# Shaping a minibinder for the pyruvate dehydrogenase complex repressor

The target is the pyruvate dehydrogenase complex repressor from Pseudomonadota.

Target sequence: MKKTRIAEQVATQLEEMITQGNLKPDDRLPAERKLAEQLGVSRPSLREAIQMLTSKGMLYSRQGGGTYVKSPVATDPGNPMLTLFRNNPEYRFDVLEIRHALEGNAAFYAALRATNEDKQNIREKFETMISLHGSKDPMEEARADAAFHLSIVEASHNMVLLHVMRGLFELLQNSITHNLDKLYTIPKVFDPLSKQHRTLMEAVLNSDPEAARAAAEQHLVFVEDSIKEIDAEEARKQRSMHRNTILGDYARS

Starting binder: MSPLERALAGSDDPVAKAFLEVLRTIKKFIRARGEEERARTLEEVLEAFSRYERAIYNSDLERLRQ

The predicted pose of the binder on its target:
Amino acid sequence: MKKTRIAEQVATQLEEMITQGNLKPDDRLPAERKLAEQLGVSRPSLREAIQMLTSKGMLYSRQGGGTYVKSPVATDPGNPMLTLFRNNPEYRFDVLEIRHALEGNAAFYAALRATNEDKQNIREKFETMISLHGSKDPMEEARADAAFHLSIVEASHNMVLLHVMRGLFELLQNSITHNLDKLYTIPKVFDPLSKQHRTLMEAVLNSDPEAARAAAEQHLVFVEDSIKEIDAEEARKQRSMHRNTILGDYARS
Amino acid sequence: MSPLERALAGSDDPVAKAFLEVLRTIKKFIRARGEEERARTLEEVLEAFSRYERAIYNSDLERLRQ
């Protein structure tokens, strides 16, 4: 009987191709005639399905023709993990712990596998990161820091590890930026961080896998401990300010 | 179980469930002994992470379809 219109069935087919990853963001769809032949449907039905997906924001058209898969990522995506970390910043420590283990492993393999080109790239990223210390742009500092650490992961020549580590850095981006801004303003923290970055780089450049692992792990433990101390100091300050507000109110009444 | 793991386990959100599996597979990798087990568990991490990335992508698509 009438279950669905042909255009609705075609739209569902296209949605499945997008959700299964067969069509990726910014991929251009084949021309209507070719795509209709491939799907075994009429061109009017395909055109209507494309219009339905376009009105839903899953496809878009460019000047000059062509229909493209729209990236679902927006400036404020509904990704529940981003919201979860935003509302519960302490959860980032669980992810940082995981990062510690993976970066230690990456550093170990980088020391075993780095080419001369990899070693040059690591040095360049290190020098860029150092040149931005004291910058008034915390986001630029955070990008340079991530680029340095990712250059070591790249030198491990483990593409699985690189893929996962890029994803973890992206997940933590706001938290990393916020913490780096605070960390770099504290001289007692800044100097050890700089030395730790140099120690890690030198262990990889000298092809010393156990030293590289240890340096990466010790660096990340120091970062985690430093962030916890900053958070604890902020929490004590907030409790004192709240207590003073309450006491002030009682005194007036 | 950590406060994050409890929160993820209690969620019905497919993205949260997929990320819980990422955390679990990474913990297996951390505890792995020897190169063979380390390689096998790292492959499991990749698979879990790919499912997590797929879940995010599908969640974003569902929001746009609304």

Every structure and binding outcome here is a computer prediction, with nothing measured at the bench.

## Contacts across the binder's helices

Q: The binder's Ile30, in helix 2, rests against the target's Ala101. What does lysine in place of Ile30 do?

A: Predicted affinity increases greatly, and this design becomes the parent, the base for further changes. Lys30 still meets Ala101, while binder Phe19, Arg38 and Leu42 gain contacts and Ala7 loses its hold. Lysine may suit the nearby acidic Glu97 of the target.

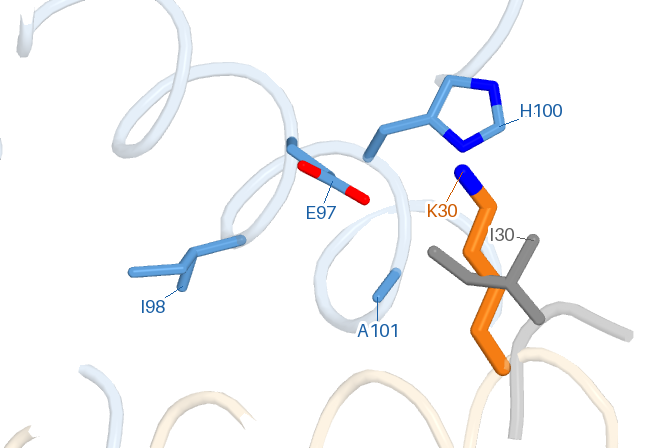
Lysine (orange) in place of Ile30 (gray), with target Glu97, Ile98, His100 and Ala101 in blue. In every panel, a dashed line is a polar contact in that particular model; the description keeps to bonds found in a majority of the models.

Q: Tyr52, in binder helix 3, touches target Met81 and hydrogen-bonds to Asn79. How does phenylalanine in place of Tyr52 fare?

A: Predicted binding is sharply reduced, and the binder can no longer be placed reliably. Only a hydroxyl is missing, so its hydrogen bond probably anchors the helix.

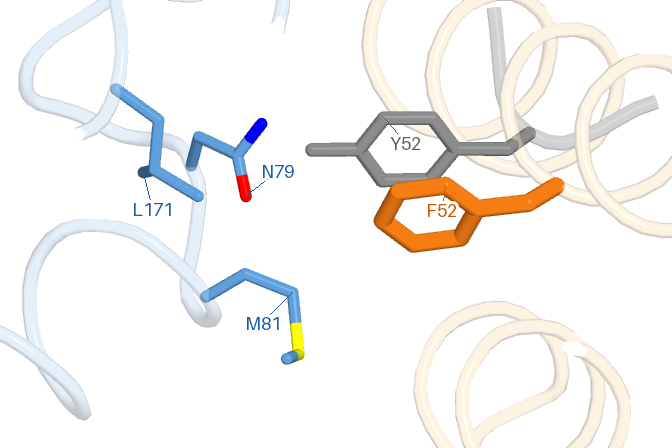
Phenylalanine in place of Tyr52, with target Asn79, Met81 and Leu171.

Q: What about phenylalanine in place of Leu4, which lies against target Tyr91 and Asp94 from binder helix 1?

A: Predicted affinity decreases. The ring touches both, along with target Met81, Leu84 and Phe85, but binder Phe19 loses Phe85. It may be displacing a better-placed neighbor.

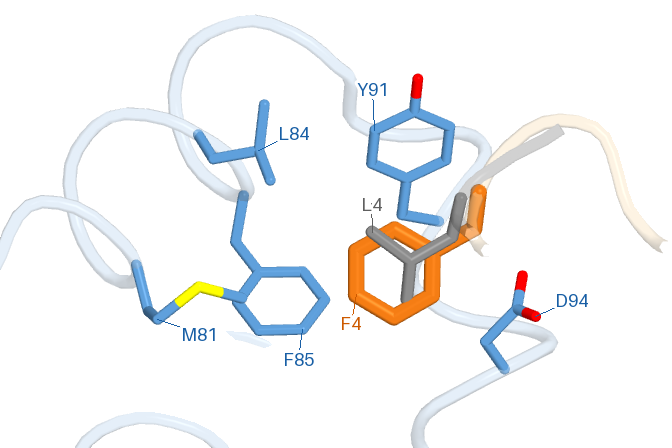
Phenylalanine in place of Leu4, with target Met81, Leu84, Phe85, Tyr91 and Asp94.

## The binder's tail and middle helix

Q: Binder Arg65 forms a salt bridge with target Glu15. What follows from tyrosine in place of Arg65?

A: Predicted binding is about the same, so the parent stays. Tyrosine finds no steady partner, and binder Tyr57 loses its hydrogen bond to the target's Lys70 backbone. The salt bridge appears dispensable.

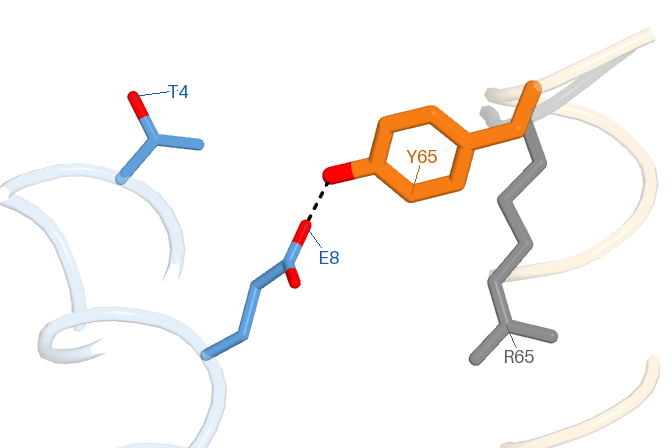
Tyrosine in place of Arg65, with target Thr4 and Glu8 and the old binder overlaid on the new pose.

Q: Binder Ile26, in helix 2, presses on target Ile98. What happens with glycine in place of Ile26?

A: Predicted binding is improved, giving a new parent. Glycine only grazes Ile98. Binder Pro3 and Ala7 reach target Tyr91, while binder Arg38 and Leu42 lose contacts. Removing bulk may let the helices settle more comfortably.

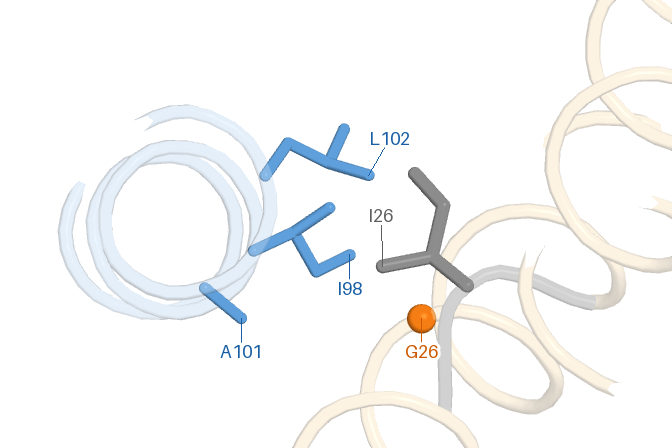
Glycine in place of Ile26, with target Ile98, Ala101 and Leu102.

Q: Binder Pro3 touches target Tyr91, and binder Phe29 spans target Ala101, Leu102 and Asn105. What if a step puts phenylalanine in place of Pro3 and isoleucine in place of Phe29?

A: Predicted affinity decreases steeply. Phe3 keeps Tyr91, but Ile29 reaches only Ala101, which binder Lys30 now misses. Losing the broad ring at 29 is a plausible cause, though the changes are not tested separately.

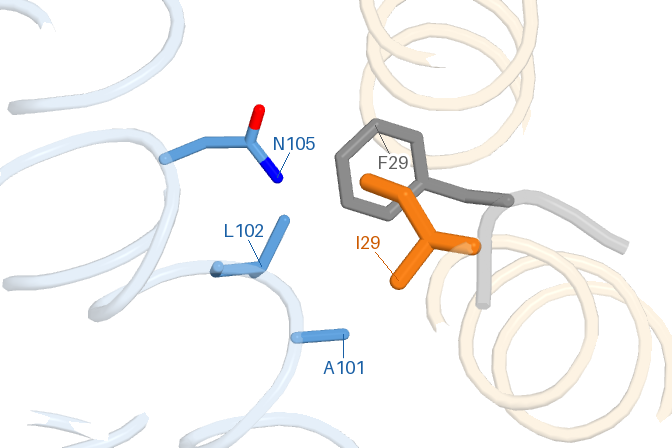
Isoleucine in place of Phe29, with target Ala101, Leu102 and Asn105.

## Helix 3 and the target's Ile98

Q: Binder Glu53 leans on target His163 and hydrogen-bonds to it. What does isoleucine in place of Glu53 do?

A: Predicted binding is greatly reduced, and no reliable arrangement of the complex emerges. Isoleucine cannot make the hydrogen bond, which suggests that this site needs a polar partner.

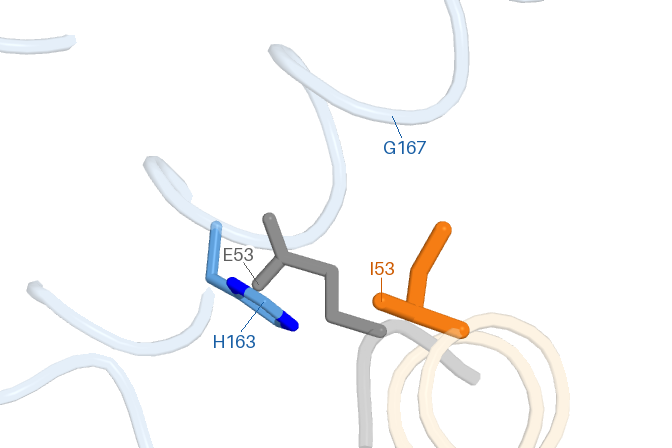
Isoleucine in place of Glu53, with target His163 and Gly167.

Q: Next door, binder Arg54 has no consistent target contact. And glutamine in place of Arg54?

A: Predicted affinity hardly moves, and the change is not kept. Glutamine skims target Ile18, Thr19 and Gly21, probably too lightly to matter.

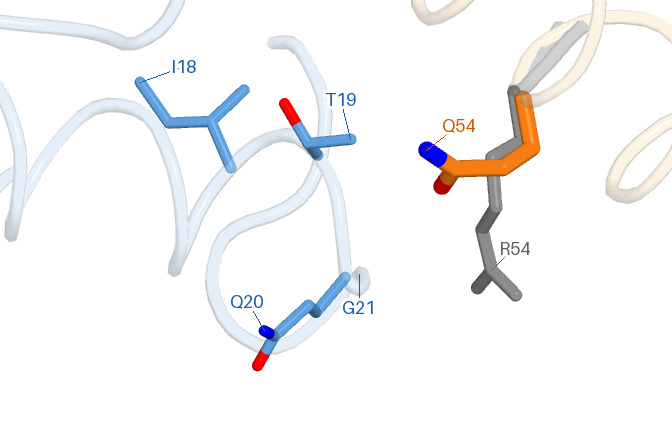
Glutamine in place of Arg54, with target Ile18, Thr19, Gln20 and Gly21.

Q: Binder Gly26 just brushes target Ile98. How does valine in place of Gly26 compare?

A: There is a large decrease in predicted affinity. Valine sits against Ile98, while binder Pro3 and Ala7 lose target Tyr91. Since valine and isoleucine both trail glycine, a branched side chain here may prop the binder out of position.

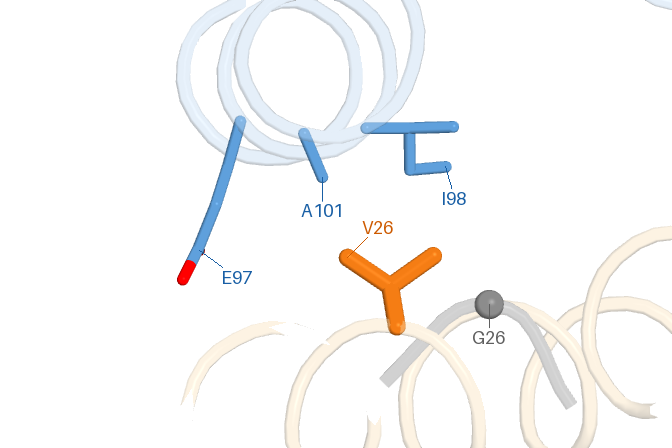
Valine in place of Gly26, with target Glu97, Ile98 and Ala101.

## Helix 1 and the ends of helix 3

Q: Binder Ala7 touches target Tyr91, while binder Asn58 has no steady partner. What comes of histidine in place of Ala7 together with arginine in place of Asn58?

A: Predicted affinity increases, and both changes enter the parent. His7 touches target Leu84 as well as Tyr91, Arg58 hydrogen-bonds to the target's Thr19 backbone, and binder Glu53 gains target Pro72. Longer reach at either position could be responsible.

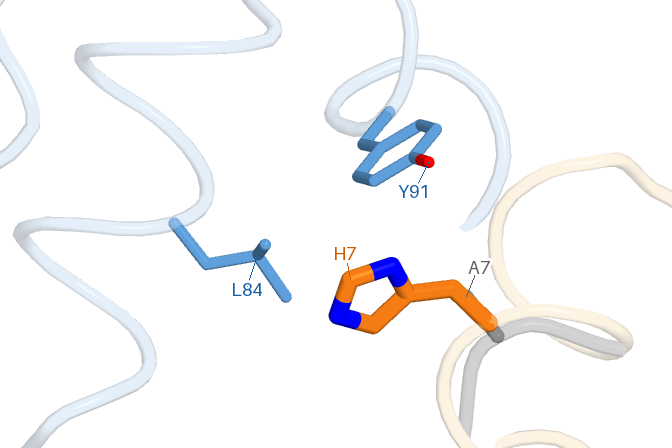
Histidine in place of Ala7, with target Leu84 and Tyr91.

Q: Binder Asp60 lies against Gly78 in a target loop. What about glutamine in place of Asp60?

A: Predicted binding is essentially unchanged, and Asp60 stays. Glutamine touches target Asp76 and hydrogen-bonds to the Lys56 backbone, and binder Arg63 forms a salt bridge with Asp76. The contacts do not explain why no gain follows.

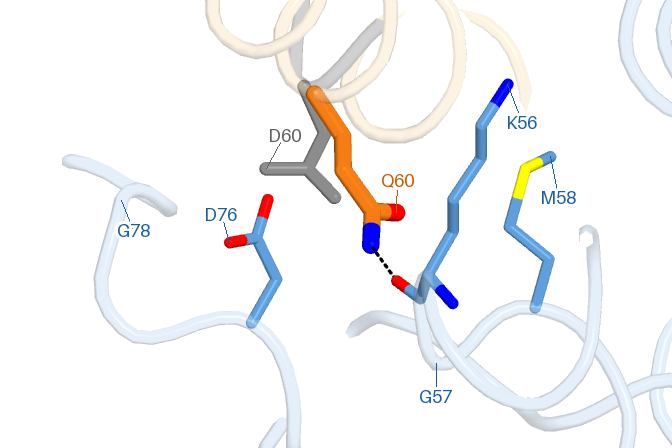
Glutamine in place of Asp60, with target Lys56, Asp76 and Gly78.

Q: Binder Leu8 touches target Met81, and binder Arg38 sits near the target's similarly charged Arg213. What happens with serine in place of Leu8 and alanine in place of Arg38?

A: Predicted binding is much reduced. Ser8 has no lasting contact, Ala38 only grazes target Tyr109, and the binder shifts, breaking the salt bridge from its Lys27 to target Asp94. Lost hydrophobic packing may outweigh any relief of repulsion, but this step cannot separate the changes.

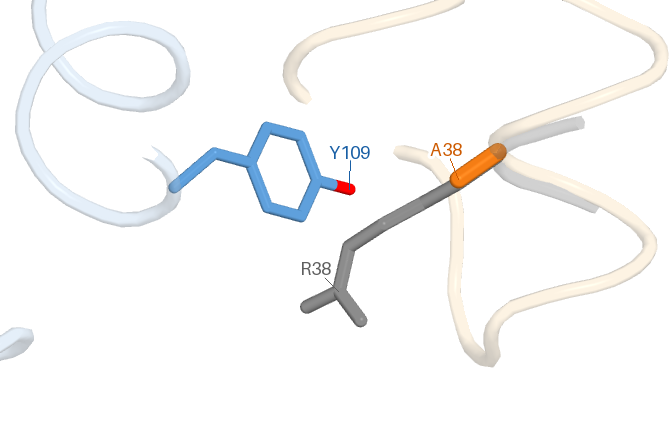
Alanine in place of Arg38, with target Tyr109 and the old binder overlaid on the new pose.

## The patch around the target's Val164

Q: Binder Phe49 covers target Val73, Val164, Gly167 and Leu168. What does alanine in place of Phe49 do?

A: Predicted affinity decreases. Alanine reaches only Val164, and binder Glu53 and Tyr57 also lose some packing. The ring probably fills a hydrophobic hollow that a methyl group cannot.

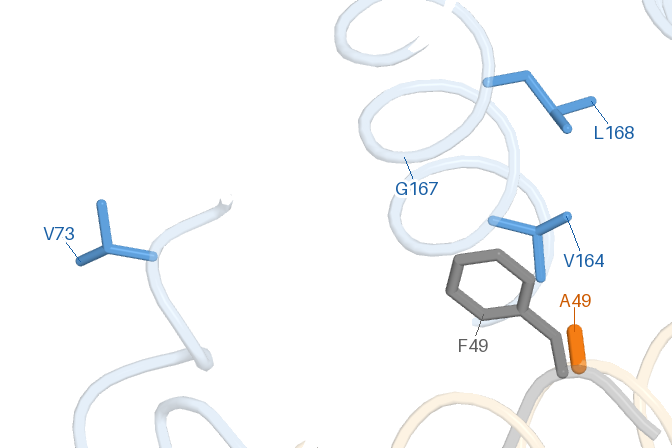
Alanine in place of Phe49, with target Val73, Val164, Gly167 and Leu168.

Q: A turn away, binder Leu46 covers target Val160, Leu161 and Val164. What does glycine in place of Leu46 do?

A: Predicted binding is improved, and this becomes the parent. Glycine makes only faint contact, but binder Leu42 takes over Val160 and Leu161, and binder Val45 trades target Leu102 for Val164. The freed space seems to let these neighbors fit better.

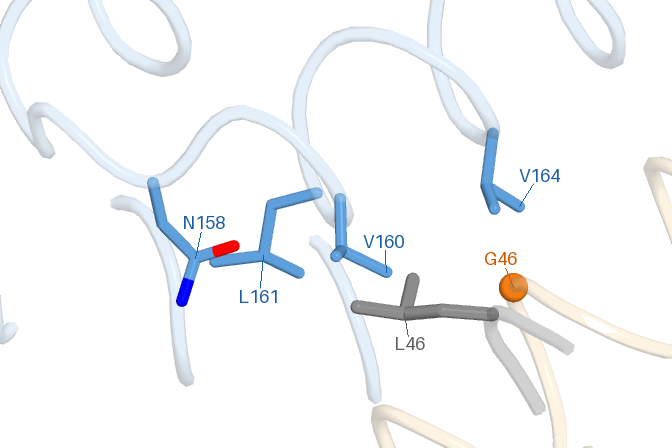
Glycine in place of Leu46, with target Asn158, Val160, Leu161 and Val164.

## Near the target's Thr19 and Pro80

Q: Binder Arg54 now touches target Thr19 and Gln20. How does glutamine in place of Arg54 fare in this parent?

A: Again predicted binding is about level, and arginine stays. Glutamine touches the same residues plus target Gly21, so the positive charge appears unimportant.

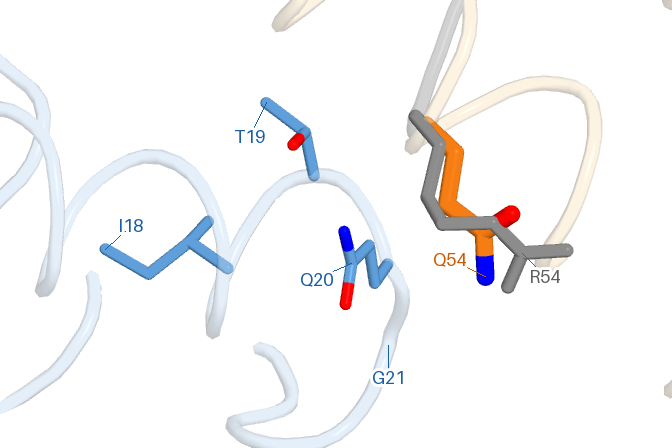
Glutamine in place of Arg54, with target Ile18, Thr19, Gln20 and Gly21.

Q: Asp13, in the binder loop before helix 2, lightly brushes target Pro80. What follows from proline in place of Asp13?

A: Predicted affinity decreases. Proline holds no steady contact and binder Leu61 loses target Met58, although binder His7 and Glu53 gain hydrogen bonds. The contacts give no clear reason; proline may strain the loop.

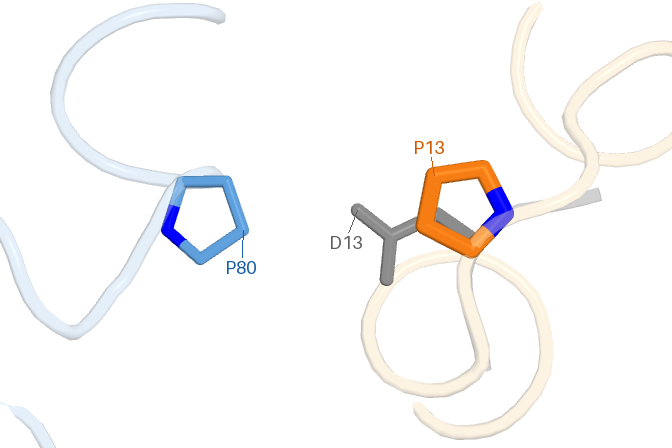
Proline in place of Asp13, with target Pro80.

## The whole interface

The best design carries Gly26, Lys30, Gly46, His7 and Arg58, and its predicted binding is greatly improved over the start.

Final binder: MSPLERHLAGSDDPVAKAFLEVLRTGKKFKRARGEEERARTLEEVGEAFSRYERAIYRSDLERLRQ

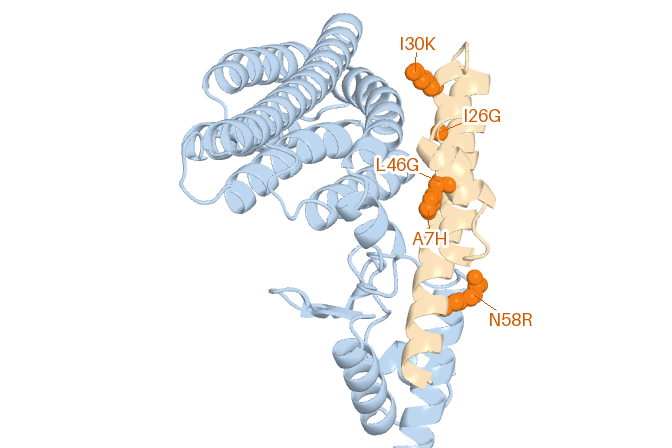
The final complex, with the target pale blue, the binder pale orange and side chains that differ from the start as orange spheres.

The predictions favor a binder whose helix 3 offers precise polar partners, Tyr52 for target Asn79 and Glu53 for target His163, beside a large hydrophobic ring at 49. They favor glycine at binder positions 26 and 46, where the target seems to need room, and lysine at 30, which forms a salt bridge with target Glu97 in the final model.

Paired changes give less certain support for the binder's hydrophobic Leu8 and Phe29, and for the reach of His7 and Arg58. Positions 54, 60 and 65 tolerate the substitutions tried.

The predictions argue against stripping the polar anchors, putting branched side chains at 26, enlarging Leu4 to phenylalanine or placing proline at 13. On this target, they appear to reward how the helices settle together more than how much any single side chain touches.